The target was a virulence factor domain-containing protein from Chloroflexota.

Target sequence: MTKVQIISWRDIPVQVRVKNGRFRQSQKLSSRFQQTVYRAAYRDKAIYGDAYREEWTLSKWQGREGEGGDVLTAVSAELEAAYNDERLDQLARNKGYEPHDN

Starting minibinder: SKYIITIKSAEELDDGNIAADFEVLGRRGRLVWDPEKKRIVMAQMEALPFKLTPEKGRELAQAAADAFNDVLGFSITAEEAQMFFDVFSFED

Here is the predicted structure of the unmutated complex.
Amino acid sequence: MTKVQIISWRDIPVQVRVKNGRFRQSQKLSSRFQQTVYRAAYRDKAIYGDAYREEWTLSKWQGREGEGGDVLTAVSAELEAAYNDERLDQLARNKGYEPHDN
Amino acid sequence: SKYIITIKSAEELDDGNIAADFEVLGRRGRLVWDPEKKRIVMAQMEALPFKLTPEKGRELAQAAADAFNDVLGFSITAEEAQMFFDVFSFED
């Protein structure tokens, strides 16, 4: 069983980590995710203060069947598909937060 | 730094990224660098034989960045290296 953790800035994922036994791997999502973080942080003026550094989060480790490298690839592909360009643009315009959380 | 990162080999991949095999404390690893975007794309290794405290994590990340930058001409920052190397902590 592989364990998966996602590194995010606010609601924007940027990196996926896996562990399976002693195997460890970490991989960045495509650069459009990090660019979305820059846009969101700039709009909120967070890039100039402590909020940028303080808003990085790590998800809980969650189990998933499969070998570590295969799981990493699958989770990364799911995130790439779930966060299409329109969703990322909305996150950037909303300072890194999902726009319909009330 | 008390951490010695040995670069074992490096190769240019078909996409232009550079893959480097390395070793630290007997653990073999691989790091992939994007020279155009100047960022680490992926890193993998077996877990270290000890749990990383925040201080040890920063020290290891600095040692790794220095090694890859000095040997291979990368421009890794300690902060970027830490985002990748923290997962290699022993957790049991």

All structures and binding outcomes described here were computed, not measured.

## Round 1: K37E and M42R

Following K37E and M42R, the binder was predicted to bind more weakly. Its loop residue Lys37 had rested against target Ser31, and the glutamate made a hydrogen bond there instead. On the binder's fourth strand, Met42 had lain against target Gln25 and Gln27, whereas the arginine engaged only Gln27, adding a hydrogen bond. Further away, the backbone of binder Val87 lost its hydrogen bond to target Arg24, which may have outweighed these gains. The starting design remained the parent sequence.

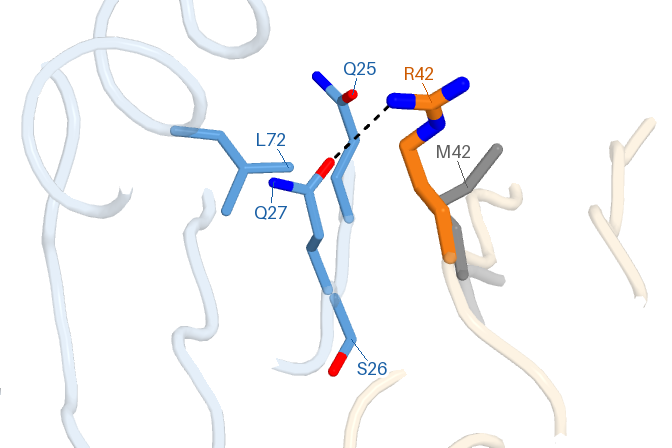
M42R near target Gln25, Ser26, Gln27 and Leu72, with the old side chain gray, the new one orange and target residues blue. In every panel, a dashed line is a polar contact in that particular model; the text follows the consensus of the predictions, so the two can differ.

## Round 2: V41N, M42R and F84H

The variant with V41N, M42R and F84H was compared with the parent sequence, and its predicted binding was better. Binder Asn41 kept the valine's backbone pairing with target Lys28, while Arg42 only grazed the target. On the binder's second helix, Phe84 had sat against target Gln15, Ser26 and Lys28; histidine hydrogen-bonded to Ser26. A polar ring plausibly suited that polar patch, though no replacement could be credited individually. All three were carried forward.

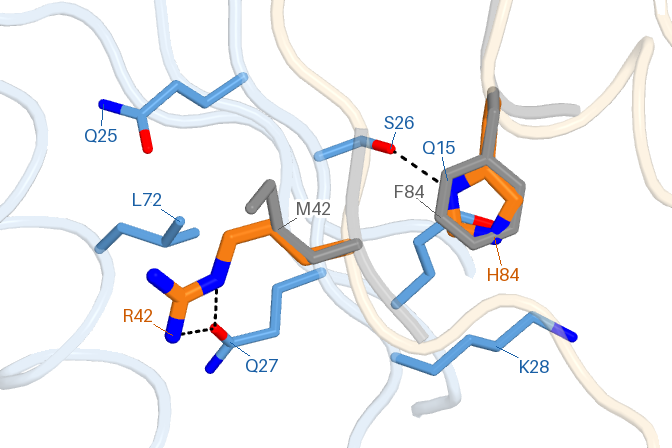
M42R and F84H with target Gln15, Gln25, Ser26, Gln27 and Lys28.

## Round 3: N41E, V87A and E91A

Predicted affinity after N41E, V87A and E91A fell sharply. Binder position 41 kept its backbone pairing. Val87, on the second helix, had nestled against target Arg17, Arg24 and Trp61, but alanine reached only Arg17 and lost the backbone hydrogen bond to Arg24. Trimming Glu91, in the binder's tail, removed salt bridges to target Lys19 and Arg24. The binder had probably given up both shape and charge complementarity on this basic patch.

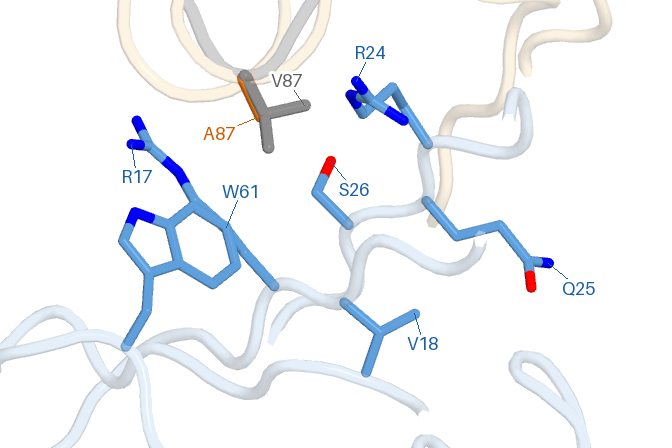
V87A with target Arg17, Arg24 and Trp61.

## Round 4: D86F and S89R

D86F with S89R was worth a look, because the pair greatly impaired predicted binding. Binder Asp86, on the second helix, had only brushed target Arg17, as had nearby Ser89 with target Arg24. The variant could not be placed reliably, so its contacts were unknown. Removing an acid and adding a base beside two target arginines may have been electrostatically costly.

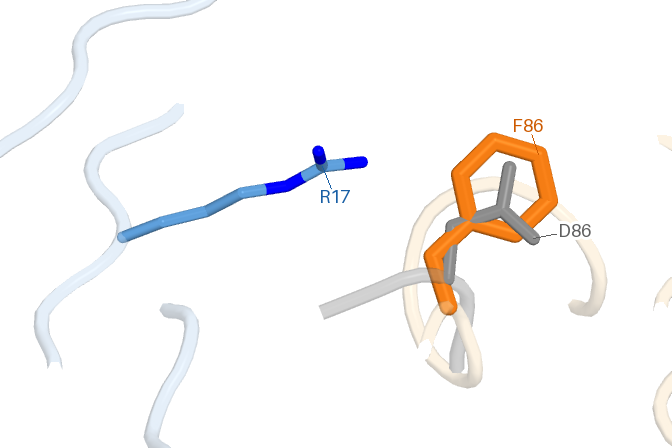
D86F beside target Arg17, with the variant superimposed on the parent sequence's pose.

## Round 5: R39K and E91A

Modelled next were R39K and E91A, which appeared to weaken binding severely. Binder Arg39, on the fourth strand, had lain against target Lys28 and Ser31 and hydrogen-bonded to the backbone of Leu29. Lysine retains the charge but lacks arginine's longer reach and flat guanidinium group. No dependable binding mode emerged, and since Ala91 could not form the glutamate's salt bridges, either replacement might have been responsible.

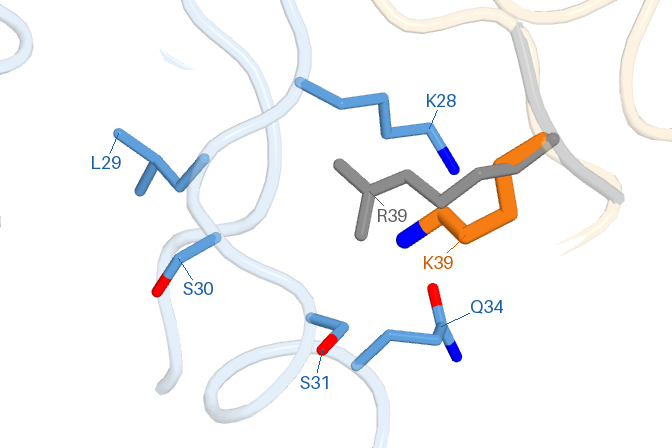
R39K near target Lys28, Leu29 and Ser31, overlaid on the parent sequence's pose.

## Round 6: N41T and E91W

Following N41T and E91W, the binder was expected to bind far more weakly, and its position on the target became uncertain. Binder Asn41 had contributed through its backbone, which threonine could in principle also do. Tryptophan at 91, however, put a bulky neutral ring where a carboxylate had met target Lys19 and Arg24, making it the likelier culprit.

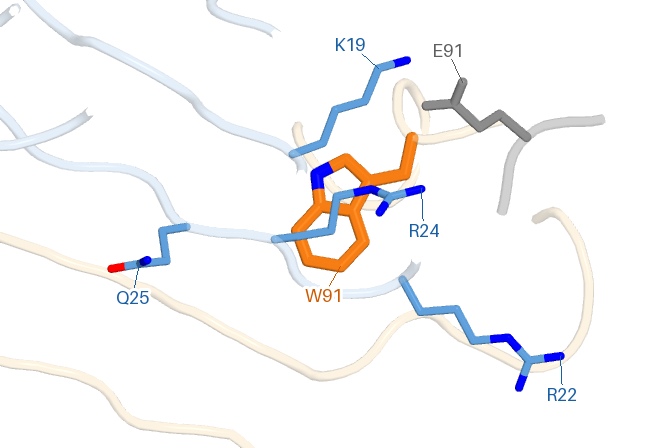
E91W near target Lys19, Arg22 and Arg24, overlaid on the parent sequence's pose.

## Round 7: A43S and E46R

Set against the parent sequence, the A43S and E46R variant was judged worse in predicted binding. Both lay on the binder's fourth strand, where Ser43 preserved the alanine's backbone pairing with target Ser26. Glu46 had been in marginal contact with target Arg22, and arginine now brought a like charge close to it. Repulsion was a reasonable explanation, and a new hydrogen bond from the backbone of binder Ser89 to target Arg24 did not compensate.

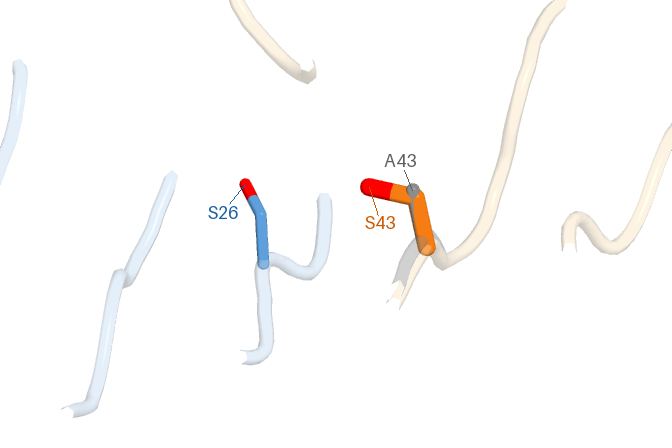
A43S beside target Ser26.

## Round 8: Q44L, A47E and E91W

Computed affinity after Q44L, A47E and E91W was greatly reduced. Binder Leu44 kept the glutamine's contact with target Gln25 but not with Phe23. Just past the strand, Glu47 retained the alanine's backbone bond to target Arg22 and gained a salt bridge to Arg24. Yet Trp91 found no stable partner, and binder Val87 lost its hold on Arg24. New salt bridges, including one from binder Glu80 to target Lys28, apparently could not replace what was lost.

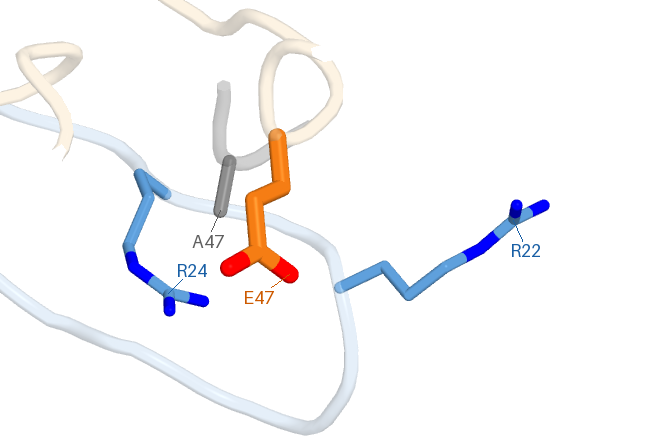
A47E with target Arg22 and Arg24.

## Round 9: M83I and V87Y

M83I with V87Y merited attention, as the model showed a large loss of binding and no trustworthy pose. On the second helix, binder Met83 had leaned on target Trp56, its backbone hydrogen-bonding to Gln15 and Arg17. Isoleucine is shorter and branched, while tyrosine is much larger than the valine that had fitted among target Arg17, Arg24 and Trp61. Either could have unseated the helix.

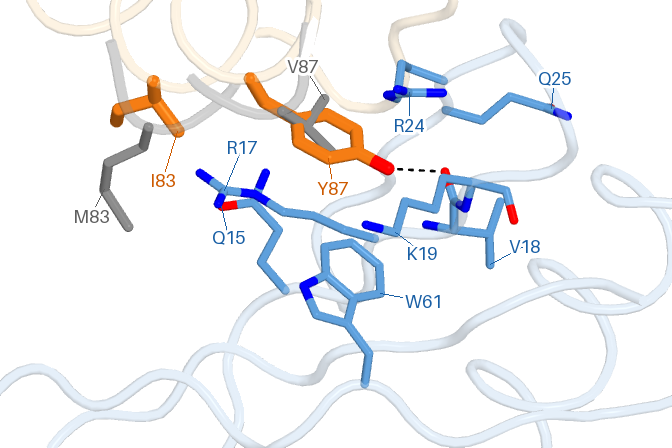
V87Y and M83I with target Gln15, Arg17, Arg24 and Trp61.

## Round 10: N41Q and A43V

The next model carried N41Q and A43V, which appeared to impair binding heavily. Both binder residues kept their strand pairing, and Gln41 even added a hydrogen bond to the backbone of target Lys28. The losses lay elsewhere: binder Glu91 left target Lys19, and Val87 lost its backbone bond to target Arg24. Extra bulk on the strand may have shifted the binder, though the local contacts did not show how.

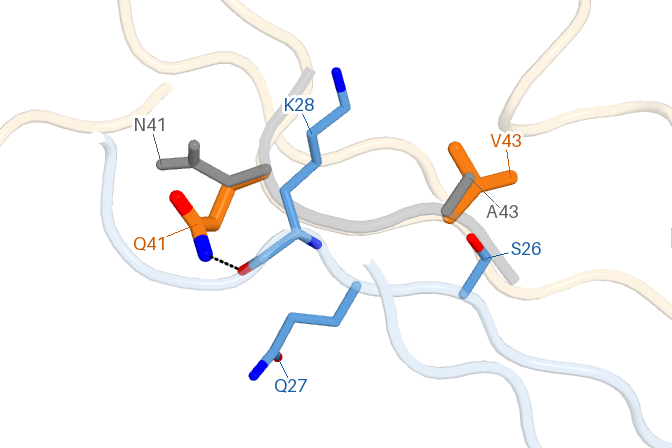
N41Q and A43V along target Ser26, Gln27 and Lys28.

## Round 11: R42M and D86E

Following R42M and D86E, the binder was predicted to bind about as strongly as before. Binder Met42 again lay against target Gln25 and Gln27, and the longer Glu86 turned a glancing contact with target Arg17 into a salt bridge. Binder His84 gained a hydrogen bond to target Gln15 while Met83 lost one. Either the replacements offset each other or neither mattered much; the parent sequence was retained.

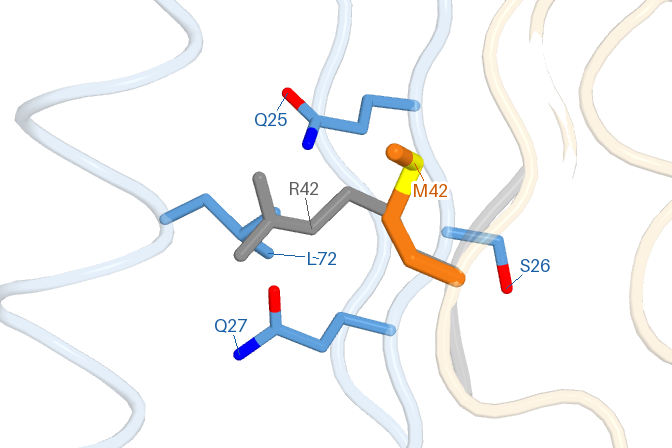
R42M with target Gln25, Ser26, Gln27 and Leu72.

## Round 12: L25D and K37E

The L25D and K37E variant was weighed against the parent sequence, and its computed binding was better. Binder loop position 25 had no lasting target contact before or after, and Glu37 touched target Ser31 more lightly than the lysine had. Binder His84 gained a hydrogen bond to target Gln15. Added negative charge may have suited this basic surface, but K37E had also been part of the weaker round 1 variant, and the contacts gave no clear explanation. Both replacements joined the parent sequence.

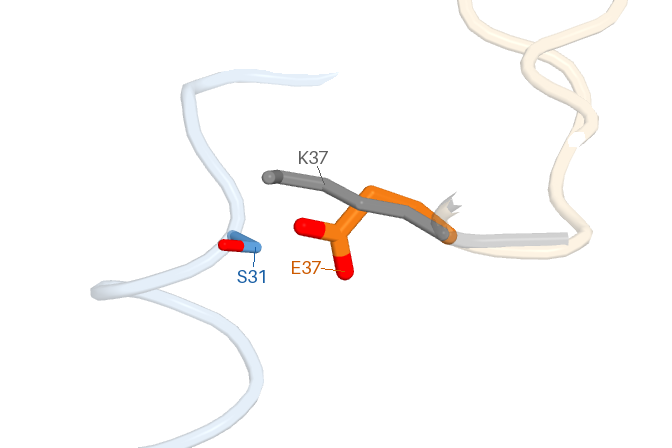
K37E beside target Ser31.

## Round 13: A43V, M83Y and E91Q

Predicted affinity after A43V, M83Y and E91Q dropped steeply, with no well-defined complex. Valine added bulk to the binder strand opposite target Ser26, and tyrosine put a rigid ring where flexible Met83 had met target Trp56. Gln91 kept the glutamate's shape but not the charge that had paired with target Lys19. Each was a plausible cause.

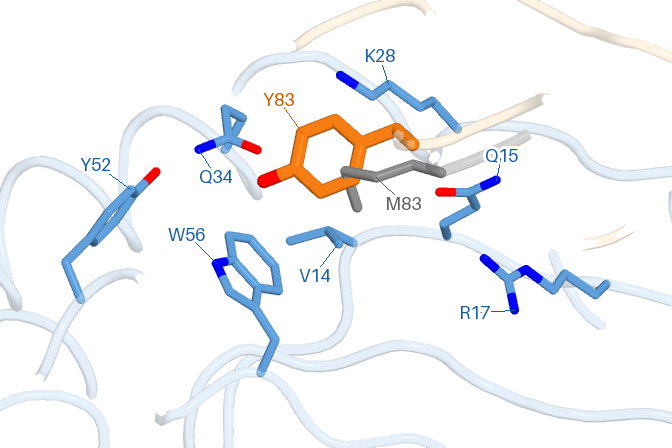
M83Y with target Gln15, Arg17 and Trp56.

## Round 14: R39E, A47S and E91G

R39E, A47S and E91G deserved a look, because together they badly weakened modelled binding and left the pose unresolved. Glutamate could not donate the hydrogen bond that binder Arg39 had given to the backbone of target Leu29, and glycine at 91 had no side chain to offer target Lys19. Serine for binder Ala47, which had rested against target Arg24, seemed the mildest change, although the effects could not be separated.

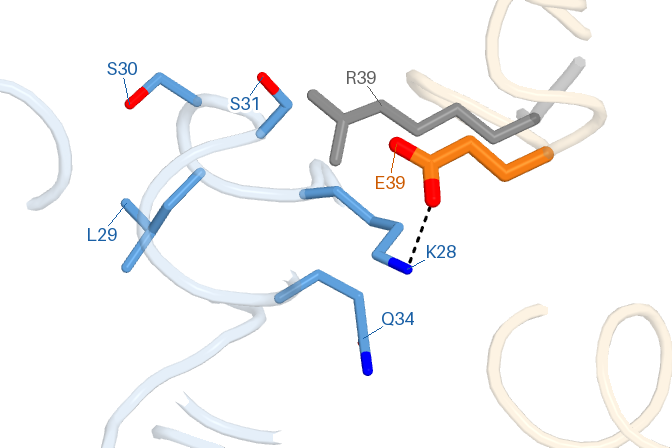
R39E near target Lys28, Leu29 and Ser31.

## Round 15: N41V and M45S

Modelled here were N41V and M45S, which appeared to impair binding. The binder's backbone pairings with target Lys28 and Arg24 both survived. However, binder His84 lost its hydrogen bond to target Gln15, and binder Arg27 came close to the like charge of target Arg22. These side chains may therefore have influenced how the binder sat, even though their direct bonds were through the backbone.

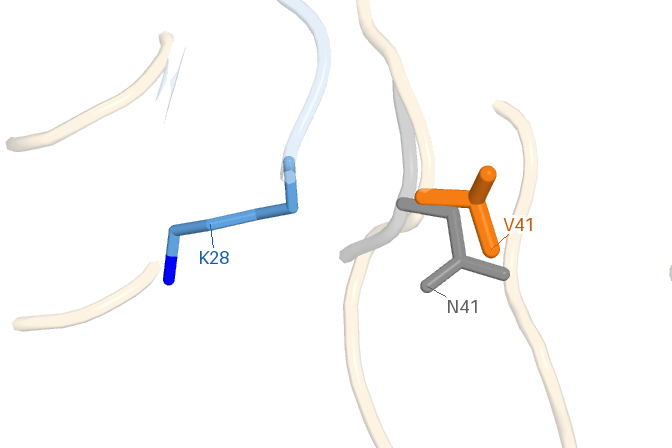
N41V beside target Lys28.

## Round 16: V24L and L31I

Following V24L and L31I, the binder was predicted to bind more strongly. These positions, on its second and third strands, made no persistent target contact before or after, so the interface did not explain the gain. Subtly improved packing within the binder was one possibility. Both replacements were kept.

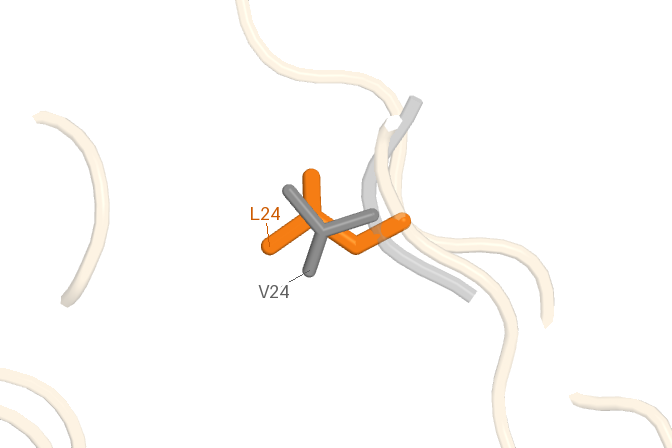
V24L, with no target residue near enough to be drawn.

## The final design and what the target favors

The round 16 design was the best overall, with far better predicted binding than the start and a confidently modelled interface. It carried V24L, L25D, L31I, K37E, V41N, M42R and F84H.

Final sequence: SKYIITIKSAEELDDGNIAADFELDGRRGRIVWDPEEKRINRAQMEALPFKLTPEKGRELAQAAADAFNDVLGFSITAEEAQMHFDVFSFED

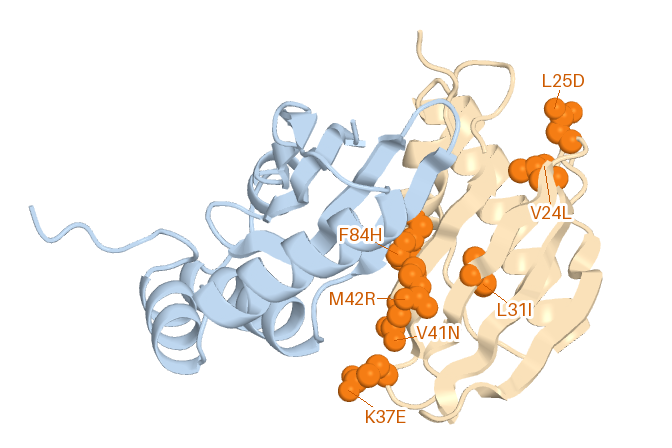
The final complex, with the target pale blue, the binder pale orange and side chains that differ from the start as orange spheres.

The predictions favored a binder that paired a strand with the target's, using the backbones of positions 41, 43, 45 and 47 against target Lys28, Ser26, Arg24 and Arg22. Their side chains still seemed to matter: the best design had asparagine at 41, methionine at 45 and small alanines at 43 and 47. Alongside, binder Arg39 bonded to the backbone of target Leu29, and Gln44 lay against target Gln25. Position 42 appeared to accept arginine or methionine beside target Gln27.

On the helix, the models favored flexible Met83 against target Trp56, a polar histidine at 84 for target Ser26, and compact Val87 with Phe88 against target Arg24. In the tail they favored an acid at 91 for target Lys19; every variant lacking it fared far worse, although it was never replaced alone.

With the caveat that replacements always came in groups, the predictions argued against neutralizing Glu91, replacing Arg39, reshaping Met83 or Val87, enlarging Ala43, and adding positive charge near target Arg22 or Arg24.